Target, 2-C-methyl-D-erythritol 2,4-cyclodiphosphate synthase from Bacteria: MIRIGNGYDLHRLVEGRKLILGGVKIEHTVGLLGHSDADVLTHSIMDALLGALSLGDIGHYFPPTDPQWAGADSIKLLKEVYKLVGDRGWCVVNMDNVIVAERPKLKPHLPAMIDSLARAMDINPDQISIKATTNEKLDAIGREEAICAYTVVLLESIND
Starting binder, a 64-residue helical miniprotein: DRELMRELMETIRQVKEAGIPPILKVLTLMRISREFKQKGDLENARAVKELAKAYFAIHEKLNQ

The two are predicted to dock like this:
């Protein structure tokens, strides 16, 4: 049996925040605003995993109003979400990700993001694809006011 | 190729002996099964998957 899920997340860029994507800190003048570390790619992946099992989204499991998650490392949250997926008898076949950002240039950092996510989930790096593109200077992302990420994931049943 | 197979078999042994929860063993073994399948070793891929299923059954029993 297989199941498909998708995730989408968007965070504002602000001064005074670190830019973390896929668990990788990227040198930049601004970073992403959020209750956790605002790792928009990792959040999109968690939403895809939860969506594939009809379990809602990360806001259900890690409410932004709950102070225990303030400043939380999204890679640690991803480990918890993937364990939940495993508990339900499912594992990842593959995932495909898009990050939409005008700046900074993300292509040099994509391999490190793949390695970080693969280690967190204990899967092969070849199960993770990440692409980066701009929004062609259109809208809030095009004005460098936000970064978003989109994920599609395929799960398979452990018992097949 | 013998070196890869030796490394995978050693990893399987380490997973069996590890003091980690069965569900984490399951997830690691599913990754290893996929690696065998990618290399065309369908016999070992199936055997490792059966081991993962055995640990999943233990996991389910512990959570009753």
């Amino acid at each position: 049996m297989i199941r498909i899920g998708n995730g989408y997340d968007l965070h504002r860029l602000v001064e005074g925040r670190k830019l973390i994507l896929g668990g990788v800190k990227i040198e930049h003048t601004v970073g992403l605003l959020g209750h956790s570390d605002a790792d928009v790619l990792t959040h999109s992946i968690m939403d895809a995993l939860l969506g594939a099992l009809s379990l809602g989204d990360i806001g259900h499991y890690f409410p932004p109003t709950d102070p225990q998650w303030a400043g939380a490392d999204s890679i640690k949250l991803l480990k918890e979400v993937y364990k939940l997926v495993g508990d339900r008898g499912w594992c990842v076949v593959n995932m495909d990700n898009v990050i939409v950002a005008e700046r900074p240039k993300l292509k040099p950092h994509l391999p490190a993001m793949i390695d970080s996510l693969a280690r967190a989930m204990d899967i092969n790096p070849d199960q993770i694809s990440i692409k980066a593109t701009t929004n062609e200077k259109l809208d809030a992302i095009g004005r460098e006011e936000a970064i978003c990420a989109y994920t599609v994931v395929l799960l398979e049943s452990i018992n097949d | 190729d013998r070196e890869l197979m030796r490394e995978l078999m050693e990893t399987i042994r380490q997973v069996k002996e590890a003091g980690i929860p069965p569900i984490l063993k399951v997830l690691t073994l599913m990754r290893i099964s996929r690696e065998f399948k990618q290399k065309g070793d369908l016999e070992n891929a199936r055997a490792v998957k059966e081991l993962a299923k055995a640990y999943f059954a233990i996991h389910e029993k512990l959570n009753q």

The target is an enzyme of the bacterial route to isoprenoid precursors, and the sequence shown may be one domain of it. All structures and all binding outcomes reported here were computed; none was measured.

The site combined helix residues (Tyr82, Lys83, Gly86, Asp87, Asp126, Gln127), strand residues (Trp90, Cys91, Glu156) and loop residues (Gly89, Asp122, Ile123, Asn124, Ile158, Asn159, Asp160). It thus offered a small nonpolar area around Tyr82, Cys91 and Ile158, bordered by several acidic side chains and one lysine. The starting binder met it with helices 2 and 3. On helix 2, Ile23, Val26, Leu27 and Met30 supplied nonpolar contacts, while Thr28, Arg31, Arg34, Glu35 and Gln38 faced the polar rim. On helix 3, Lys49, Lys53, Phe56 and His59 reached the loops and Asp87. Helix 1 made no listed contact.

Each candidate below was compared with the template, meaning the best design up to that point.

**Candidate 1: p.Gln14Glu/p.Thr28Arg**

According to the prediction, p.Gln14Glu/p.Thr28Arg made the binder better at holding the target, and the candidate became the template. Residue 14, on helix 1, touched nothing on the target before or after. On helix 2, Thr28 had hydrogen-bonded to target Asp122; Arg28 packed against that aspartate and formed a salt bridge with it. Binder Leu27 also gained contact with Cys91, and Phe56 with Ile158. Pairing opposite charges at Asp122 probably helped, although the two substitutions were not separated.

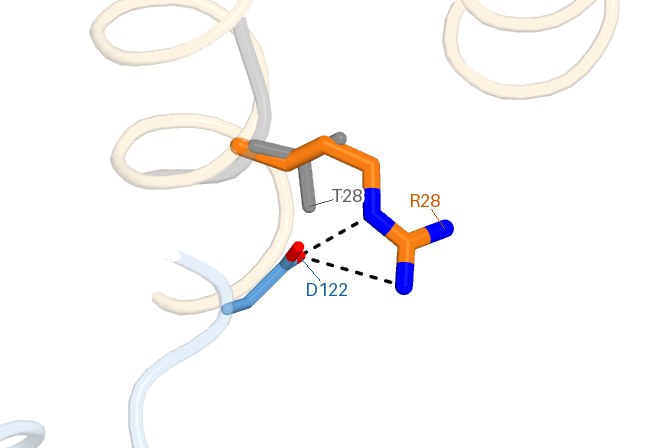
Close-up of p.Thr28Arg beside target Asp122, with the old side chain in gray, the new one in orange and the target residue in blue. These views use one predicted model apiece and draw its polar contacts as dashes; a bond that most other predictions lack is treated as absent in the text.

**Candidate 2: p.Val26Leu/p.Glu35Asn**

The consequence of p.Val26Leu/p.Glu35Asn for complex formation was predicted to be a large loss, and the template was kept. Both positions lay on helix 2. Val26 had rested on target Ile158, a contact that Leu26 did not keep. Asn35 retained the hydrogen bond that Glu35 had made to Asn124. Nearby, binder Phe56 exchanged Ile158 for Asp87, and Arg31 gained Asn124. The lost nonpolar contacts at Ile158 may have contributed, but the pair was tested only together.

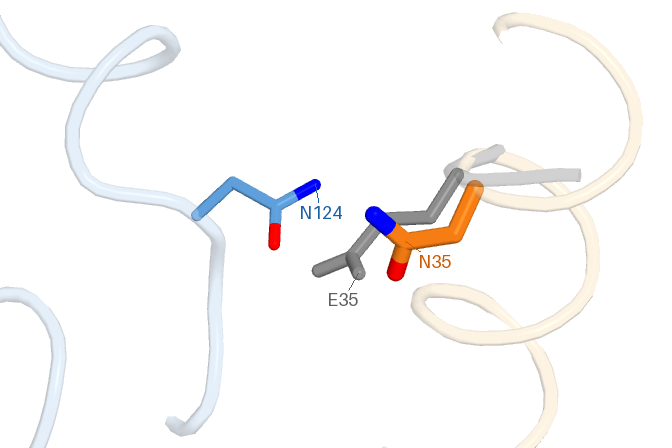
Close-up of p.Glu35Asn beside target Asn124.

**Candidate 3: p.Leu27Tyr/p.Met30Tyr/p.Arg31Tyr/p.Lys49Arg**

A four-part change was made to the binder: p.Leu27Tyr/p.Met30Tyr/p.Arg31Tyr/p.Lys49Arg. The predicted outcome for binding was a steep decline, and the template stood. In the template, Leu27 covered target Tyr82, Gly86 and Cys91; Met30 covered Cys91 and Ile158; Arg31 formed a salt bridge with Asp122; and the Lys49 side chain hydrogen-bonded to the backbone of Asp160. The candidate's placement on the target was too uncertain for its new contacts to be read. Three bulky aromatic rings introduced together may have been hard to accommodate, but no single substitution can be blamed.

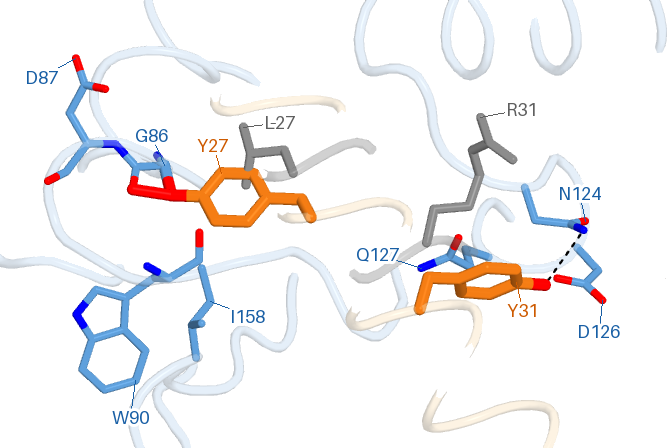
Close-up of p.Leu27Tyr and p.Arg31Tyr, with target residues including Gly86, Asp87, Trp90, Asn124 and Ile158.

**Candidate 4: p.Ile23Thr/p.Arg34Asn**

Under p.Ile23Thr/p.Arg34Asn, the interface with the target was expected to become much weaker, and the substitutions were not carried forward. At the start of helix 2, Thr23 still lay against target Lys83, Gly86 and Asp87, as Ile23 had, and added a hydrogen bond to Asp87. Farther along the helix, Arg34 had paired with Asp126 and covered Gln127; Asn34 made only slight contact with Gln127. Binder Pro21 gained contact with Lys83, while Phe56 lost Ile158. Smaller, more polar side chains probably covered the site less well, though the share of each is unknown.

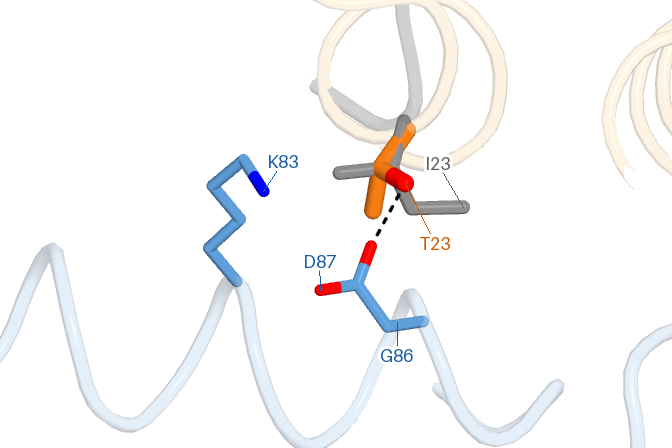
Close-up of p.Ile23Thr beside target Lys83, Gly86 and Asp87.

**Candidate 5: p.Phe56Pro**

Set against the template, p.Phe56Pro was predicted to be far worse, so Phe56 was retained. This helix 3 residue had packed against target Gly89, Ile158 and Asn159. Pro56 kept no steady contact with the target, and binder His59, one turn farther on, lost its hydrogen bond to Asp87. Proline removes the aromatic ring and is also poorly tolerated within helices, so both effects may have contributed.

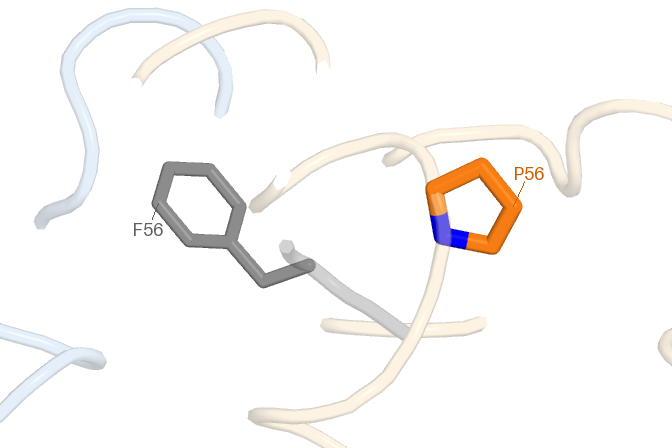
Close-up of p.Phe56Pro, with the old binder laid onto the new pose; no target residue is close enough to be drawn.

**Candidate 6: p.Leu24Phe/p.Leu27Met/p.Met30Tyr/p.Phe56Tyr**

In the computed comparison, p.Leu24Phe/p.Leu27Met/p.Met30Tyr/p.Phe56Tyr rendered the binder less sticky toward the target, and the template remained in place. Phe24 kept the contact with target Lys83, and Met27 kept those with Tyr82, Gly86 and Cys91. Tyr30 stayed on Cys91 but exchanged Ile158 for Glu156, to which it hydrogen-bonded. Tyr56 retained its predecessor's packing, and its side chain added hydrogen bonds to the backbone of Asp87 and Gly89. The contact list therefore does not explain the decline.

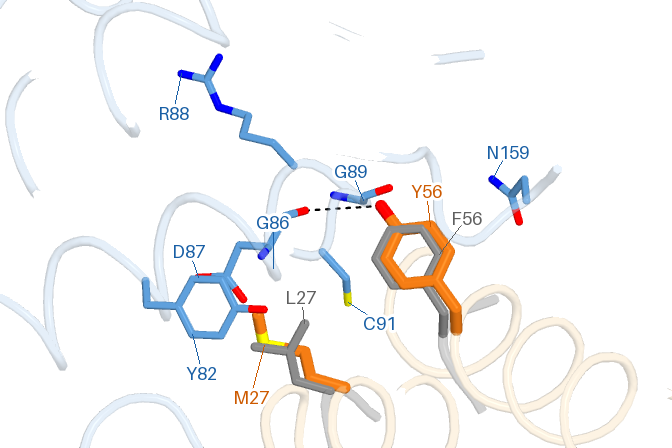
Close-up of p.Phe56Tyr and p.Leu27Met, with target residues including Tyr82, Gly86, Asp87, Gly89 and Cys91.

**Candidate 7: p.Met9Glu**

According to the prediction, p.Met9Glu made the binder better at holding the target, and Glu9 entered the template. Residue 9 sat on helix 1, and neither Met9 nor Glu9 made steady contact with the target. The interface therefore offers no direct explanation. If the position is exposed to water, a charged side chain may simply suit it better than a nonpolar one.

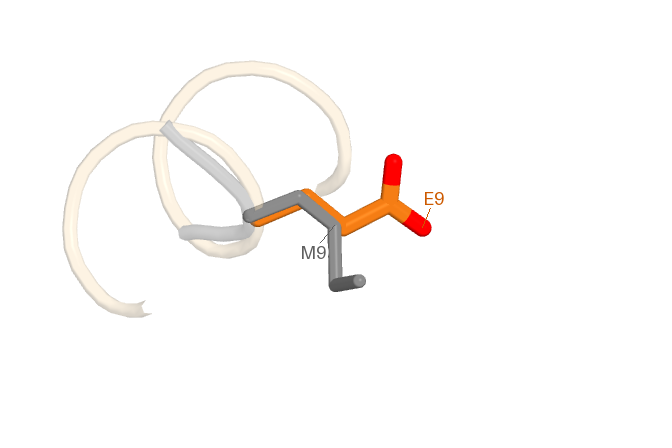
Close-up of p.Met9Glu; no target residue is close enough to be drawn.

**Candidate 8: p.Arg28Lys/p.Gln38Asn**

The consequence of p.Arg28Lys/p.Gln38Asn for complex formation was predicted to be a loss, and neither substitution was adopted. On helix 2, Lys28 still lay against target Asp122 but no longer formed the salt bridge made by Arg28. Near the far end of the same helix, Gln38 had hydrogen-bonded to Asp126, whereas the shorter Asn38 made no steady contact. Weaker engagement of the two aspartates is a plausible cause, without showing which position mattered more.

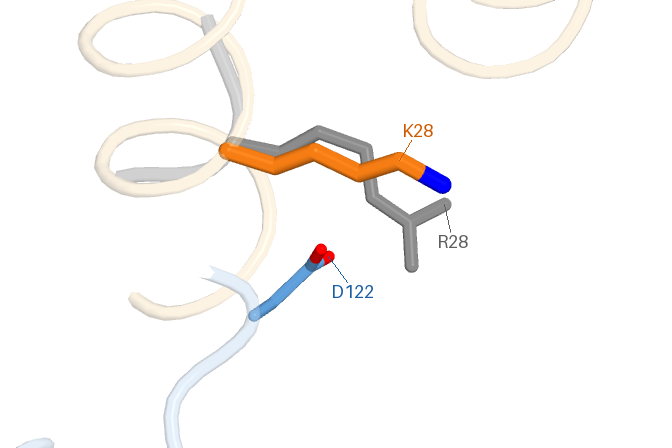
Close-up of p.Arg28Lys beside target Asp122.

**Candidate 9: p.Leu8Val/p.Lys25Leu/p.Met30Val/p.Lys61Glu**

Four positions were changed in the binder: p.Leu8Val/p.Lys25Leu/p.Met30Val/p.Lys61Glu. The predicted outcome for binding was a decline, and the template was unchanged. Residues 8, 25 and 61 had no steady target contact in either form. On helix 2, Val30 kept Met30's contact with target Cys91 but lost Ile158. Elsewhere, binder Leu27 lost Cys91 and Glu35 its hydrogen bond to Asn124, while the Lys53 side chain gained one to the backbone of Asn159. Glu7 also moved away from the like-charged Asp122. Valine's smaller size may explain the lost packing, but the overall decline belongs to the group.

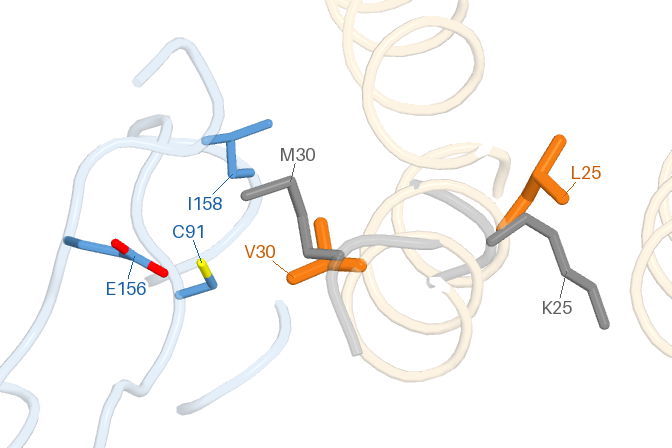
Close-up of p.Met30Val and p.Lys25Leu, with target Cys91, Glu156 and Ile158.

**Candidate 10: p.Arg34Tyr**

Under p.Arg34Tyr, the interface with the target was expected to become neither stronger nor weaker, and Arg34 stayed in the template. This helix 2 arginine had packed against target Gln127 and formed a salt bridge with Glu156. Tyr34 gave up that charge pair, kept Gln127, spread onto Asn124 and Asp126, and hydrogen-bonded to Asp126. Binder Arg31 lost its hydrogen bond to the backbone of Asp122, and Glu7 moved away from that residue. The broader aromatic contact may have offset the lost charge pairing.

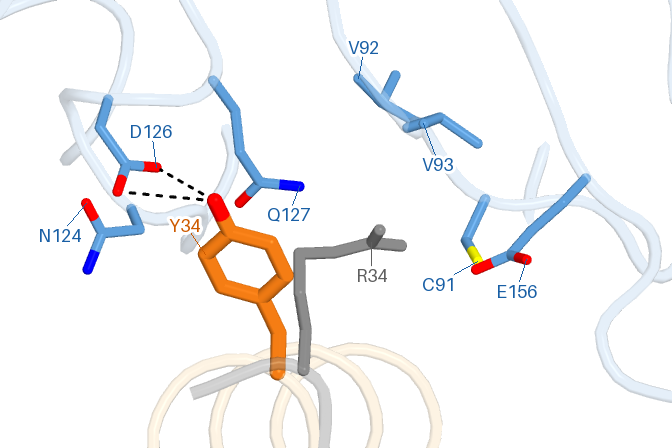
Close-up of p.Arg34Tyr, with target residues including Asn124, Asp126, Gln127 and Glu156.

**Candidate 11: p.Leu24Glu**

Set against the template, p.Leu24Glu was predicted to be far worse, and Leu24 was kept. On helix 2, Leu24 had packed against target Lys83; Glu24 instead formed a salt bridge with that lysine. Binder Leu27 lost contact with Cys91 and Lys53 with Ile158, although Arg31 gained Asn124 and Glu7 moved away from Asp122. The new charge pair was favorable in kind, but may not have compensated for the packing lost around it.

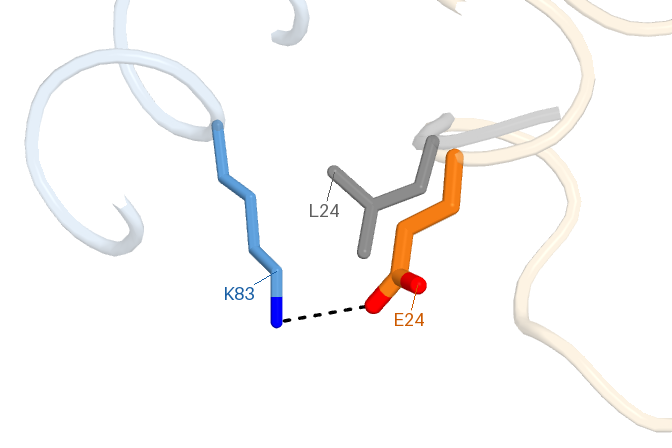
Close-up of p.Leu24Glu beside target Lys83.

**Candidate 12: p.Val26Tyr/p.Leu27Gln/p.Arg34His/p.Ala52Met**

In the computed comparison, p.Val26Tyr/p.Leu27Gln/p.Arg34His/p.Ala52Met rendered the binder much less sticky toward the target, and the template was retained. Before the change, Val26 packed against target Ile158; Leu27 covered Tyr82, Gly86 and Cys91; Arg34 paired with Glu156; and Ala52, on helix 3, only grazed Ile158. The new placement was not reliable enough to assign contacts. Polar Gln27 in a largely nonpolar area is one possible cause among four changes.

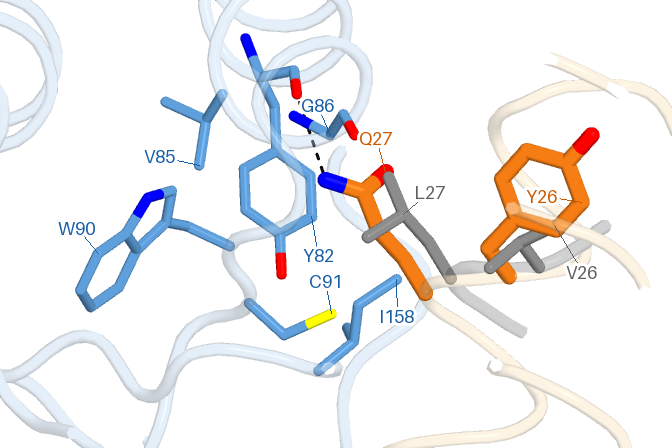
Close-up of p.Leu27Gln and p.Val26Tyr, with target residues including Tyr82, Gly86, Trp90, Cys91 and Ile158.

**Candidate 13: p.Gln38Arg**

According to the prediction, p.Gln38Arg made the binder no better or worse at holding the target, and Gln38 remained. On helix 2, Gln38 had hydrogen-bonded to target Asp126; Arg38 formed a salt bridge with the same residue. Binder Arg31 also gained contact with Asn124. The added charge pairing suited an acidic partner, yet the contacts do not show why it brought no predicted benefit.

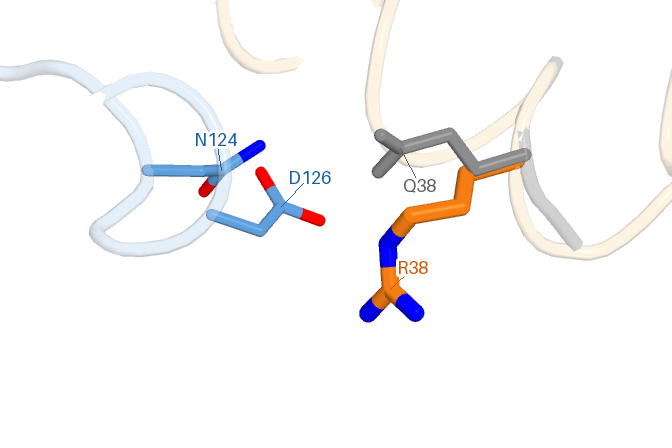
Close-up of p.Gln38Arg beside target Asn124 and Asp126.

**Candidate 14: p.Leu24Glu/p.Arg34Tyr**

The consequence of p.Leu24Glu/p.Arg34Tyr for complex formation was predicted to be no real difference, and the template was left as it was. Glu24 formed a salt bridge with target Lys83 while still packing against it. Tyr34 again exchanged the Glu156 salt bridge for contacts with Asn124, Asp126 and Gln127, including a hydrogen bond to Asp126. Binder Leu27 lost Cys91. Glu24 alone had looked far worse; here its retained packing on Lys83 may have limited the cost.

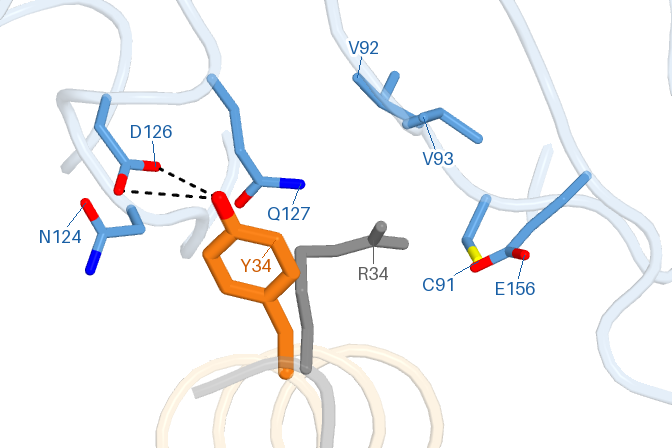
Close-up of p.Arg34Tyr in the p.Leu24Glu/p.Arg34Tyr candidate, with target residues including Asn124, Asp126, Gln127 and Glu156.

**Candidate 15: p.Leu27Phe/p.Lys53Tyr**

Two changes were made to the binder: p.Leu27Phe/p.Lys53Tyr. The predicted outcome for binding was a severe decline, and neither was carried forward. Leu27, on helix 2, had packed against target Tyr82, Gly86 and Cys91, and Lys53, on helix 3, against Ile158 and Asn159. No trustworthy placement emerged for the candidate, so the replacement contacts are unknown. Both new side chains were bulky and aromatic, which may have disturbed the fit, but their effects cannot be separated.

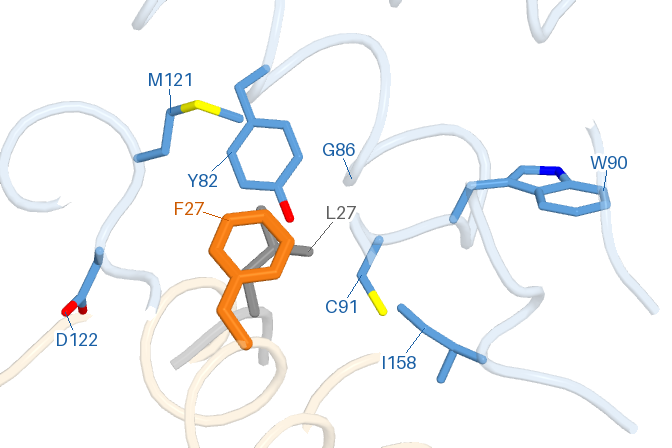
Close-up of p.Leu27Phe, with target residues including Tyr82, Gly86, Trp90, Cys91 and Ile158.

**Candidate 16: p.Ile23His/p.Glu35Ser**

Under p.Ile23His/p.Glu35Ser, the interface with the target was expected to become much weaker, and the template was kept. On helix 2, Ile23 had covered target Lys83, Gly86 and Asp87; His23 touched only Lys83. Glu35 had packed against and hydrogen-bonded to Asn124, whereas the smaller Ser35 made no steady contact. Binder Leu24 also lost Lys83, and Gln38 its hydrogen bond to Asp126; Arg31 gained Asn124 and Phe56 gained Asp87. The loss of contact at both changed positions probably mattered.

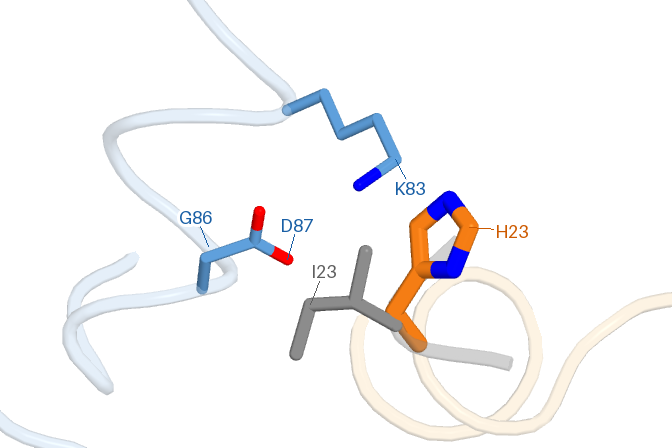
Close-up of p.Ile23His beside target Lys83, Gly86 and Asp87.

**Candidate 17: p.Glu9Met/p.Leu24Glu/p.Met30Val/p.His59Tyr**

Set against the template, p.Glu9Met/p.Leu24Glu/p.Met30Val/p.His59Tyr was predicted to be worse and was not adopted. Residue 9 again had no target contact. Glu24 exchanged packing on target Lys83 for a salt bridge, and Val30 kept Cys91 but lost Ile158. On helix 3, Tyr59 retained the hydrogen bond to Asp87 and packed against it as well. Binder Leu27, Lys53 and Phe56 lost contacts with Cys91, Ile158 and Asn159, respectively. Reduced nonpolar packing is a likely contributor, shared among the four changes.

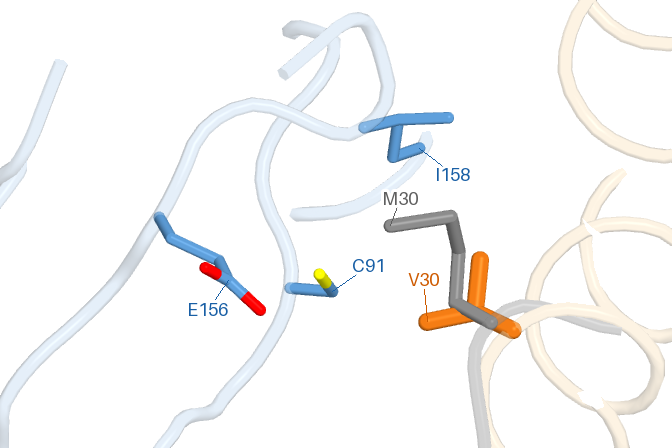
Close-up of p.Met30Val beside target Cys91, Glu156 and Ile158.

**Candidate 18: p.Pro22Thr/p.Leu24Glu/p.Arg34Tyr/p.Lys37Arg**

In the computed comparison, p.Pro22Thr/p.Leu24Glu/p.Arg34Tyr/p.Lys37Arg rendered the binder stickier toward the target, and all four substitutions entered the template. Glu24 both packed against and formed a salt bridge with target Lys83. Tyr34 covered Asn124, Asp126 and Gln127 and hydrogen-bonded to Asp126, in place of Arg34's pairing with Glu156. Residue 22, in the loop before helix 2, and residue 37, on that helix, had no steady target contact, and Gln38 lost its bond to Asp126. Because Glu24 and Tyr34 alone had brought no change, Thr22, Arg37 or both seemed to matter, for reasons the contacts do not show.

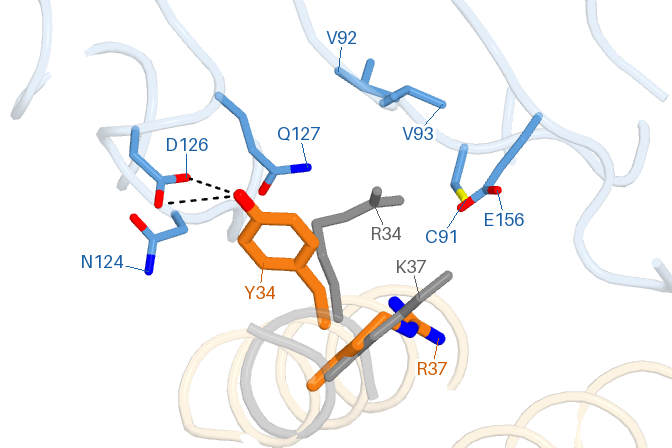
Close-up of p.Arg34Tyr and p.Lys37Arg, with target residues including Asn124, Asp126, Gln127 and Glu156.

**Candidate 19: p.Arg31Lys**

According to the prediction, p.Arg31Lys made the binder worse at holding the target, and Arg31 was kept. On helix 2, Lys31 preserved the salt bridge with target Asp122 and the packing on Asp122 and Ile123. The only listed loss was binder Glu35's packing on Asn124. Positive charge alone was evidently not equivalent here; arginine's larger charged group may have suited the site better.

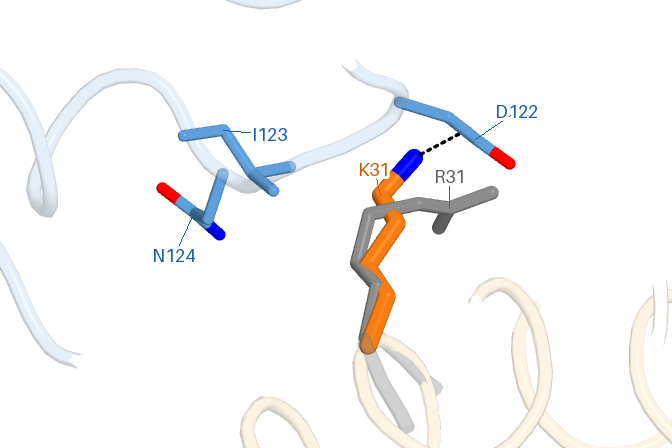
Close-up of p.Arg31Lys, with target Asp122, Ile123 and Asn124.

**Final design and what the target favored**

The best design overall was the template formed by candidate 18, predicted to be far better than the starting binder. It carried p.Met9Glu/p.Gln14Glu/p.Pro22Thr/p.Thr28Arg/p.Leu24Glu/p.Arg34Tyr/p.Lys37Arg.

Final binder: DRELMRELEETIREVKEAGIPTIEKVLRLMRISYEFRQKGDLENARAVKELAKAYFAIHEKLNQ

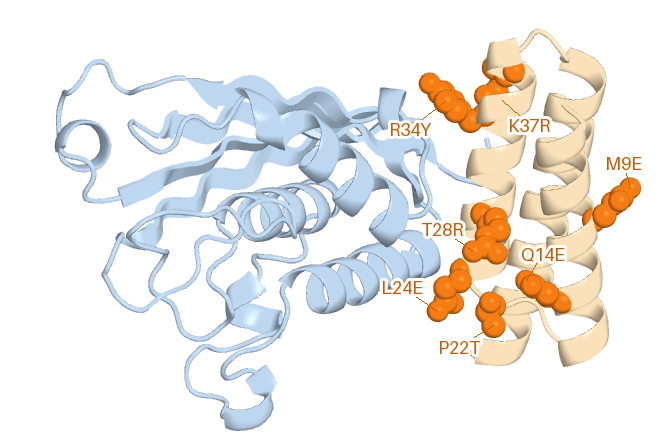
The whole final complex, with the target in pale blue, the binder in pale orange and the side chains that differ from the start as orange spheres.

The predictions favored a nonpolar core on helix 2, with Ile23 over target Lys83, Gly86 and Asp87, Val26 on Ile158, Leu27 on Tyr82 and Gly86, and Met30 on Cys91 and Ile158. Phe56 completed it from helix 3. Every replacement tried at these positions accompanied a decline, but only p.Phe56Pro was tested alone; the others call for caution rather than a firm rule.

Around that core, the predictions favored arginine at positions 28 and 31, facing Asp122. Lysine was worse at 31 when tested alone, and worse at 28 alongside a second change. Tyrosine at 34 was acceptable in place of arginine, and glutamate at 35 is best kept for Asn124. Glutamate at 24 matched Lys83 in charge, but its value depended on the accompanying substitutions. At 38, arginine and glutamine were equivalent. Lys49, Lys53 and His59 supported the loops and Asp87, and were changed only within groups that declined.

The predictions advise against proline within helix 3, against several bulky aromatic replacements in the core at once, and against judging a substitution by its new polar contacts alone. They also favored attention to positions away from the interface: p.Met9Glu improved the prediction without touching the target.